# Mutating a nanobody against a Chloroflexota 4Fe-4S ferredoxin

Target, the 4Fe-4S ferredoxin: MDEVQRRLAHIHIRSSECKGCRYCVEICPKRVYEMTTVYNELGYRVPQASHEEECIVCRRCETACPDLAIYVKRMGVRFNRRNLSVVDASYQR

Starting nanobody, numbered sequentially rather than by an antibody scheme: QVQLVESGGGLVQPGGSLRLSCAASGFTSSILGMYWVRQAPGKGPEWLSHMDIKRGTTKYTDSVKGRFTISRDNAKNTLYLQMNSLKPDDTAVYYCVALAYLYSLSFYWGQGTQVTVSS

This is the structural model for those sequences.
């Protein structure tokens, strides 16, 4: 029920916008991302935030993404919610 | 030894123009993206513009869209920021930033160049 309460971030990936550059995987100092075997409608393999619990909200992935496909929502701050969501099994917190 | 060196800053009147340059050296072919970032006194950094090197695509924040243009001279490894219709609110230190894969993928910052827009 509460297994996600210790997370600093919830990560939204707009997989439909992603062009598979893998920068998010490589730039993340906490190895939050892994490439999946899922292809989007553009034909690119897309990442997922497999280790979201390791995120430190540094936002390097947002900055590096050339497609603006990633949004990092900071958890534990009640007023820092966003409407932006992604196809993945995204979750607040 | 990698280095980013900005130049072209200075004092300009409102409505004027400046062109900033950023010379990159020591990166070889490792640069994947280039950015212009500014920081006004007492404020956090503002990421103004991005150029993806492989795709050649450019992006701008709303505050500068239509007034600033990022461009690159591939032969000289030089990034430019053409700034038109300058306003006092554009006063800041302007930084060139590179996303590059040397040992790992990381951001590399220049030392900045001051732009002051005042009457």

All structures here, and all verdicts on whether a mutation helps, harms or preserves binding, are computed rather than measured.

## R to M at position 55, F to D at position 107

This mutant ranks far lower than the starting design. Binder R55, in CDR2, forms a salt bridge with target D67 and lies against K19, while F107, in CDR3, covers target I27, R60, T63 and A64. Methionine cannot form that bridge, and aspartate brings charge to a largely uncharged patch. Either may explain why no reliable complex is predicted.

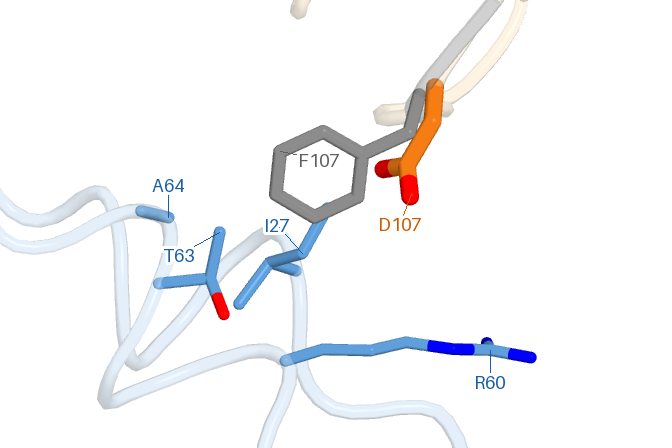
F to D at position 107 on the parent's pose near target I27, R60, T63 and A64, with the old side chain gray, the new orange and target residues blue. Dashes in these pictures mark polar contacts in a single prediction; a bond that most other predictions lack is treated as absent in the text.

## Y to G at position 35, S to W at position 106

The pair is predicted to be strongly deleterious. Binder Y35, in CDR1, rests on target T63 and hydrogen-bonds to its backbone, which a glycine has no side chain to do. S106, in CDR3, only grazes target I27, so tryptophan may not fit there. The mutant's pose is too uncertain to tell.

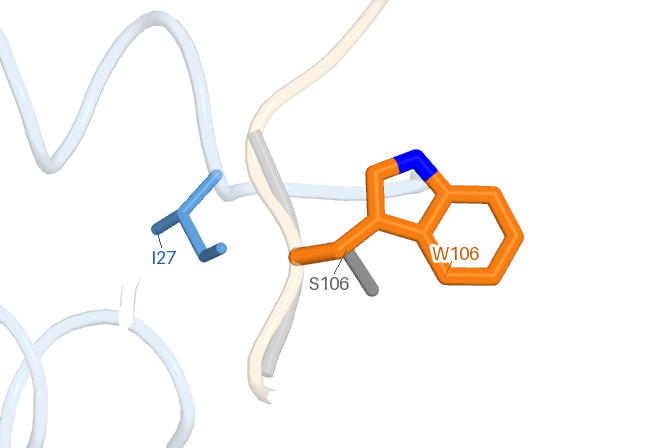
S to W at position 106 on the parent's pose, beside target I27.

## L to Q at position 99, S to I at position 106

By the score, this mutant is greatly inferior, and it has no dependable pose. Binder L99, in CDR3, sits against target Y23 and A64, a hydrophobic contact that probably suits a polar amide poorly. The branched isoleucine at 106 could also disturb the loop.

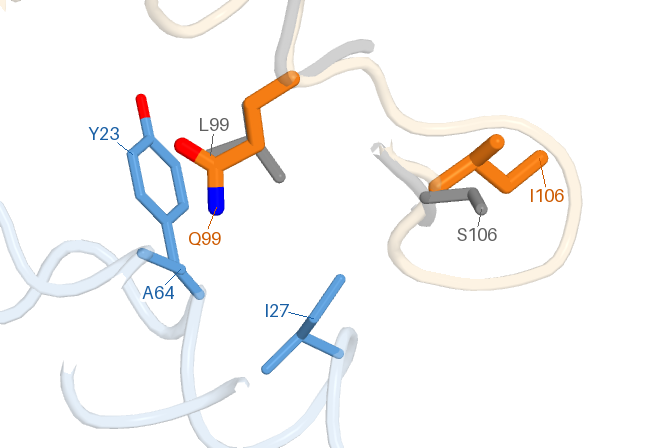
L to Q at position 99 and S to I at position 106 on the parent's pose, with target Y23, I27 and A64.

## H to V at position 50, R to Y at position 55

These CDR2 mutations rank much lower, with no clear docking. Binder H50 leans on target P66, which the shorter valine may not reach, and tyrosine at 55 lacks the charge to pair with target D67.

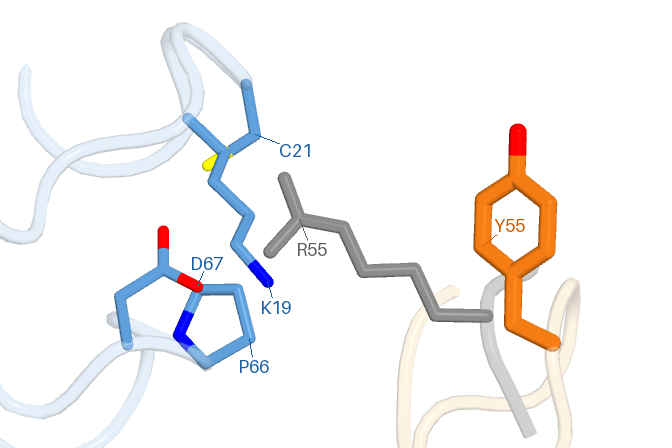
R to Y at position 55 on the parent's pose, near target K19, C21, P66 and D67.

## L to K at position 32, Y to R at position 101

Together these are predicted to be beneficial, and the mutant becomes the parent sequence. In CDR1, binder K32 lies against target Y23 as leucine did, presumably through its hydrocarbon stem. In CDR3, Y101 only brushed target E26, whereas R101 forms a salt bridge with it. That charge pair is a plausible source of the gain, though it is not tested alone.

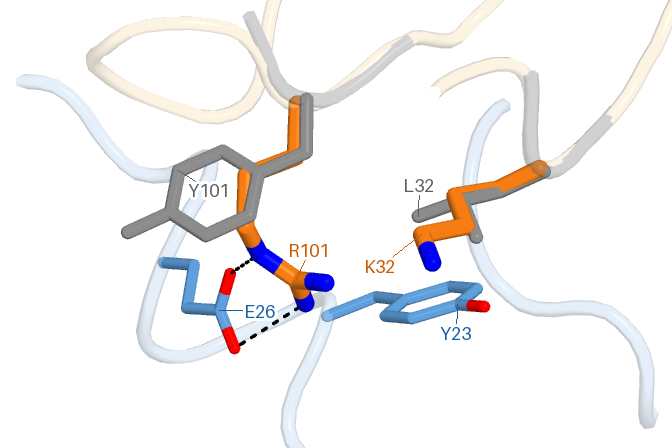
L to K at position 32 and Y to R at position 101, with the old binder on the new pose, beside target Y23 and E26.

## Y to H at position 35, R to N at position 55

The mutant ranks lower than the new parent sequence. Binder H35 still touches target T63 but loses the backbone hydrogen bond. The short, neutral N55 gives up arginine's contacts with target K19, P66 and D67. The binder shifts, and its D52 leaves target P66.

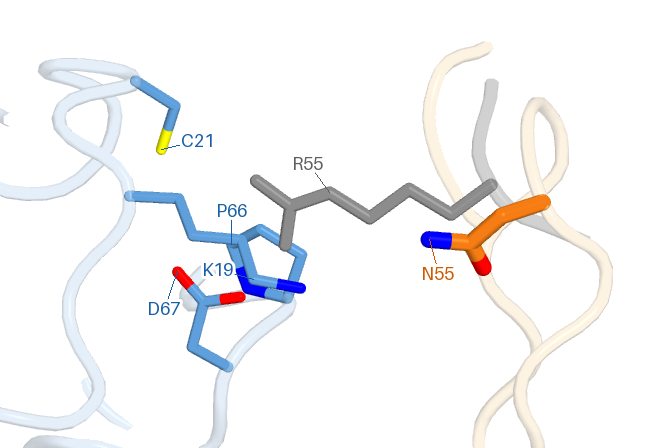
R to N at position 55, with target K19, C21, P66 and D67.

## L to F at position 99, S to P at position 106

A large drop in predicted binding follows, and no trustworthy pose emerges. Phenylalanine keeps binder position 99 hydrophobic but may be too bulky against target Y23 and A64, while proline could distort the CDR3 backbone.

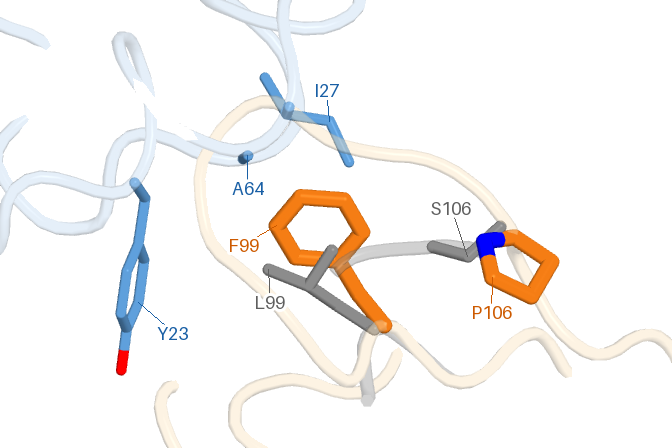
L to F at position 99 and S to P at position 106 on the parent's pose, near target Y23, I27 and A64.

## Y to F at position 35, L to F at position 99

This combination is far inferior by the score, without a credible complex. Binder F35 lacks the hydroxyl available for bonding to the target T63 backbone. F99 is shared with the previous mutant, which casts suspicion on its size without proving it responsible.

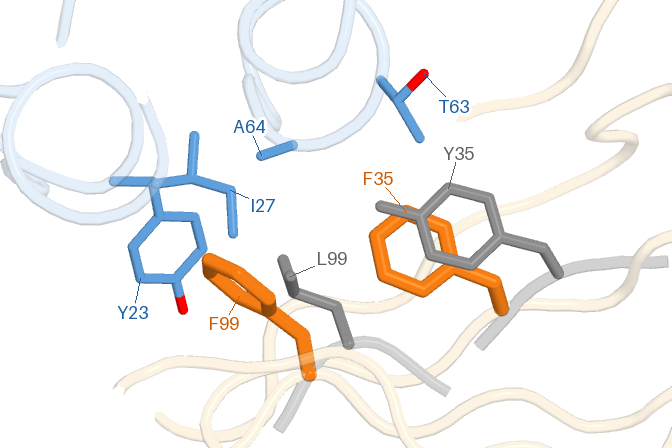
Y to F at position 35 and L to F at position 99, with target Y23, I27, T63 and A64.

## R to K at position 55, S to P at position 106, F to V at position 107

The triple mutant ranks far lower and cannot be placed with confidence. Binder K55 keeps the charge that suits target D67, but has less reach than arginine. V107 offers less surface to the target patch around T63, and P106 constrains the loop. Their effects cannot be separated.

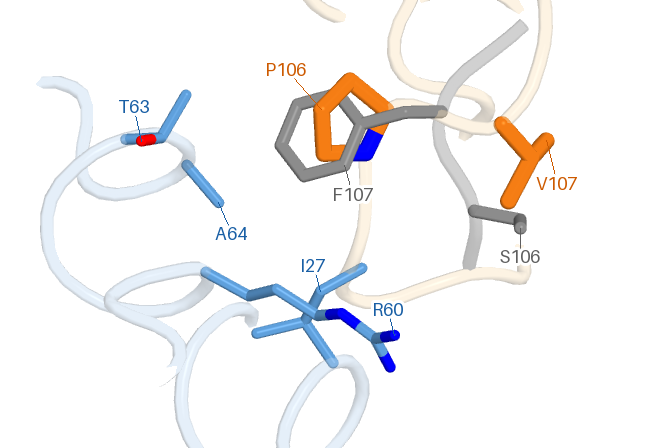
S to P at position 106 and F to V at position 107 on the parent's pose, near target I27, R60, T63 and A64.

## K to Y at position 32, Y to H at position 35

The prediction for this CDR1 pair is strongly deleterious. Binder Y32 keeps the contact with target Y23, but H35 again touches T63 without a hydrogen bond. As the pose moves, binder D52 parts from target P66 and binder R55 from target K19. Histidine may be too short to reach the T63 backbone.

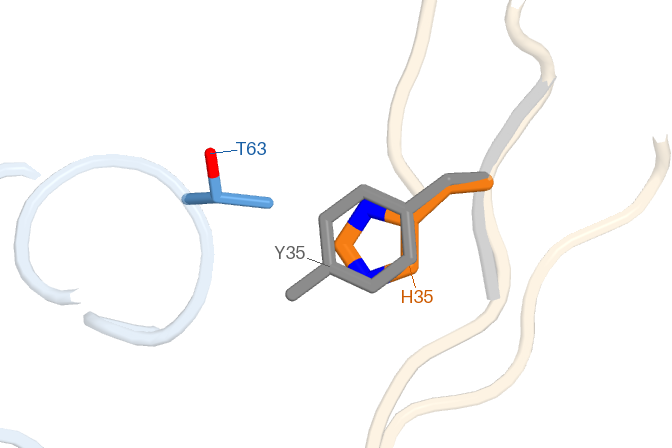
Y to H at position 35 beside target T63, with the old binder on the new pose.

## K to R at position 32, L to W at position 105

This mutant is much inferior, with no settled pose. Binder L105, in CDR3, nestles against the helical target residues Y23, E26 and I27, where tryptophan may be too large. The mutation at 32, next to target Y23, is chemically milder but cannot be cleared.

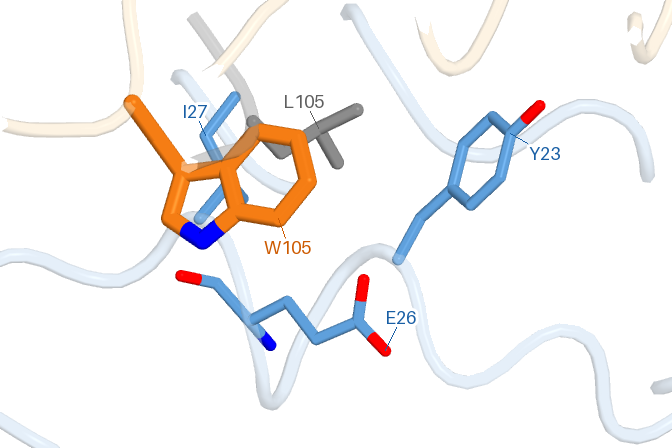
L to W at position 105, with target Y23, E26 and I27.

## Y to K at position 35, I to L at position 53, F to V at position 107

The mutant ranks higher and becomes the parent sequence. Binder K35 stays against target T63 and hydrogen-bonds to the backbone of both T63 and C65. A flexible chain ending in an amine plausibly suits the carbonyls where this helix gives way to a loop. V107 retains only T63 among phenylalanine's partners, and CDR2 position 53 makes no lasting contact with either side chain.

The binder also moves. Its framework P45 meets target R59, and its W47 touches and hydrogen-bonds to target E62. Meanwhile binder D52 loses target P66, and R55 loses K19 and D67. The gain belongs to the three mutations jointly, but it shows that V107 can be accommodated.

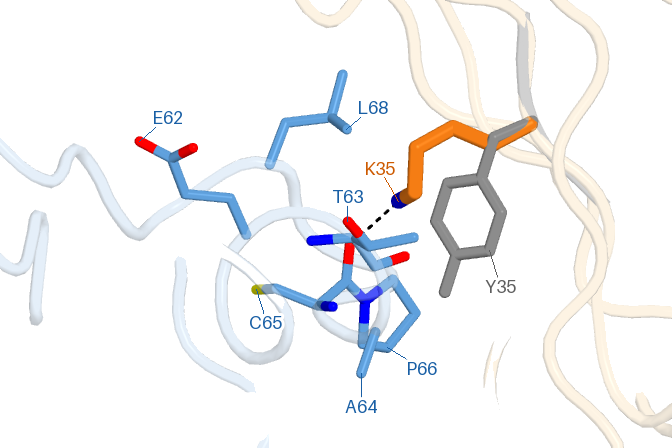
Y to K at position 35, with the old binder on the new pose, near target E62, T63, A64, C65, P66 and L68.

## L to A at position 105, S to F at position 106

These mutations are predicted to be highly deleterious. Binder A105 reaches only target I27, giving up Y23 and E26, and F106 finds no stable partner. Binder K32 also slips off target Y23, suggesting that the grip on this helix has loosened.

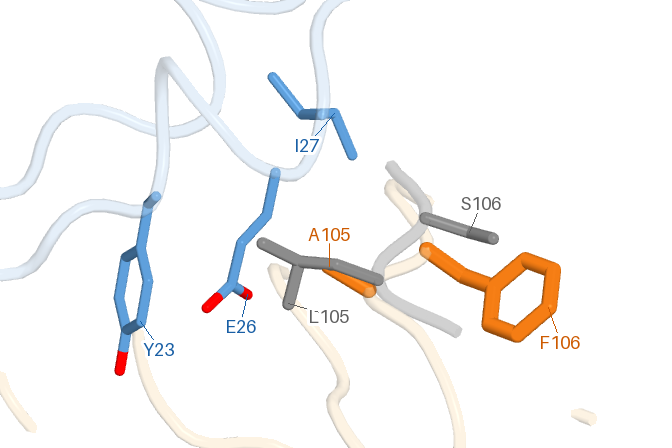
L to A at position 105 and S to F at position 106, with target Y23, E26 and I27.

## V to F at position 97, L to S at position 105

The score places this mutant far below the parent sequence, and its pose is unresolved. Binder V97, at the base of CDR3, touches target T63, where a ring may crowd the interface. Small, polar S105 probably cannot replace leucine against target Y23, E26 and I27.

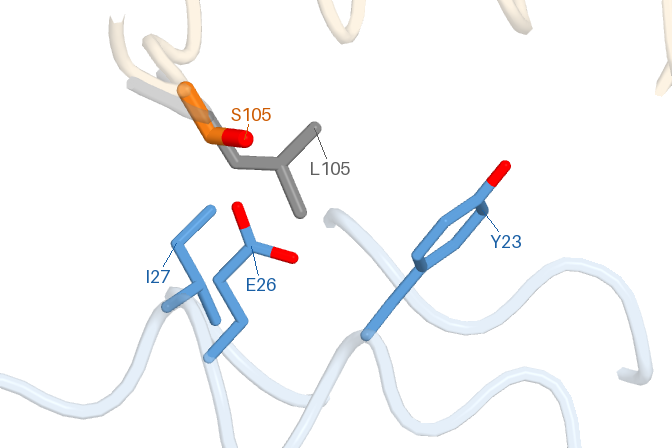
L to S at position 105 on the parent's pose, near target Y23, E26 and I27.

## K to Y at position 35, L to S at position 105

This pair ranks far lower, with no reliable docking. Restoring binder Y35 removes the lysine that bonds to the target T63 and C65 backbone. Since tyrosine supported a defined pose earlier, the recurring S105 is suspect, though both mutations may contribute.

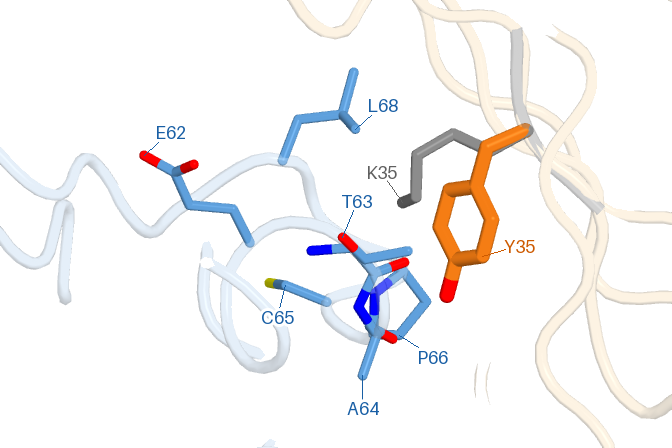
K to Y at position 35 on the parent's pose, near target E62, T63, A64, C65, P66 and L68.

## K to L at position 32, S to R at position 104

The mutant is superior by the score and is kept. Binder L32 lies against target Y23 as lysine did, and CDR3 position 104 has no persistent contact before or after. Elsewhere, binder R55 regains target K19 and the D67 salt bridge, and V107 reaches target A64. The mutated residues' own contacts do not explain the gain.

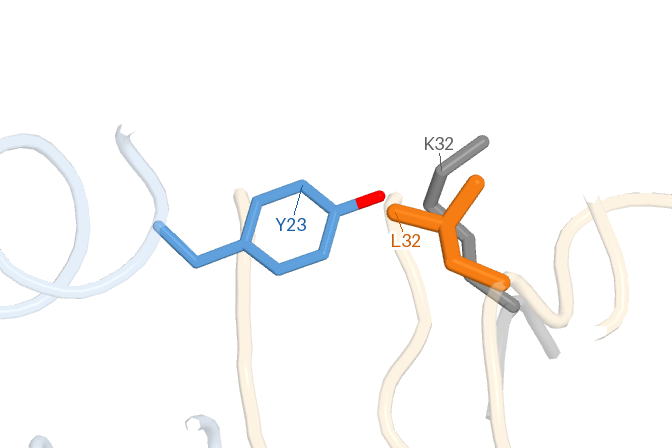
K to L at position 32, beside target Y23.

## The final design and what the target favors

That mutant is the best overall, ranking far higher than the start, with a confidently predicted interface. It carries K35, L53, R101, R104 and V107, with position 32 back to leucine.

Final sequence: QVQLVESGGGLVQPGGSLRLSCAASGFTSSILGMKWVRQAPGKGPEWLSHMDLKRGTTKYTDSVKGRFTISRDNAKNTLYLQMNSLKPDDTAVYYCVALARLYRLSVYWGQGTQVTVSS

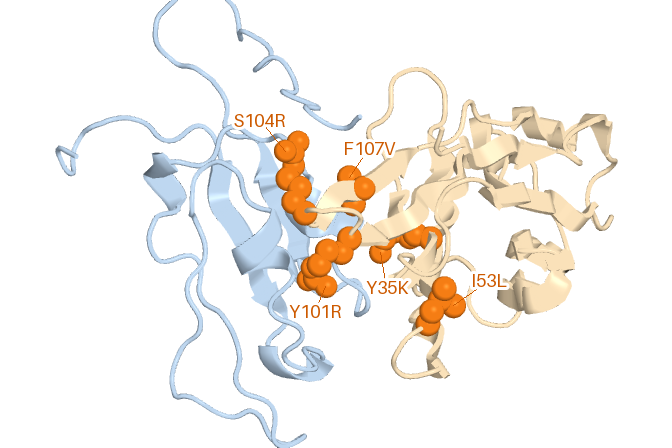
The final complex, with the target pale blue, the binder pale orange and side chains that differ from the start as orange spheres.

The predictions favor medium-sized aliphatic side chains on the target's helices: binder L32, L99 and L105 around Y23, with L99 also reaching A64 and L105 reaching I27. At the target T63 and C65 backbone they favor a long hydrogen-bond donor, binder K35, while V107 and framework W47 and W109 surround T63. Binder H50 and D52 rest on target P66. Positive side chains meet the target's acids, with binder R101 pairing with E26, R55 with D67 and K59 with E17.

The predictions discourage shrinking, enlarging or adding polarity to binder L99 and L105, replacing R55, putting glycine or histidine at 35, and putting bulky residues or proline at 106. Every mutant combines several mutations, so these preferences are inferred from patterns rather than established one position at a time.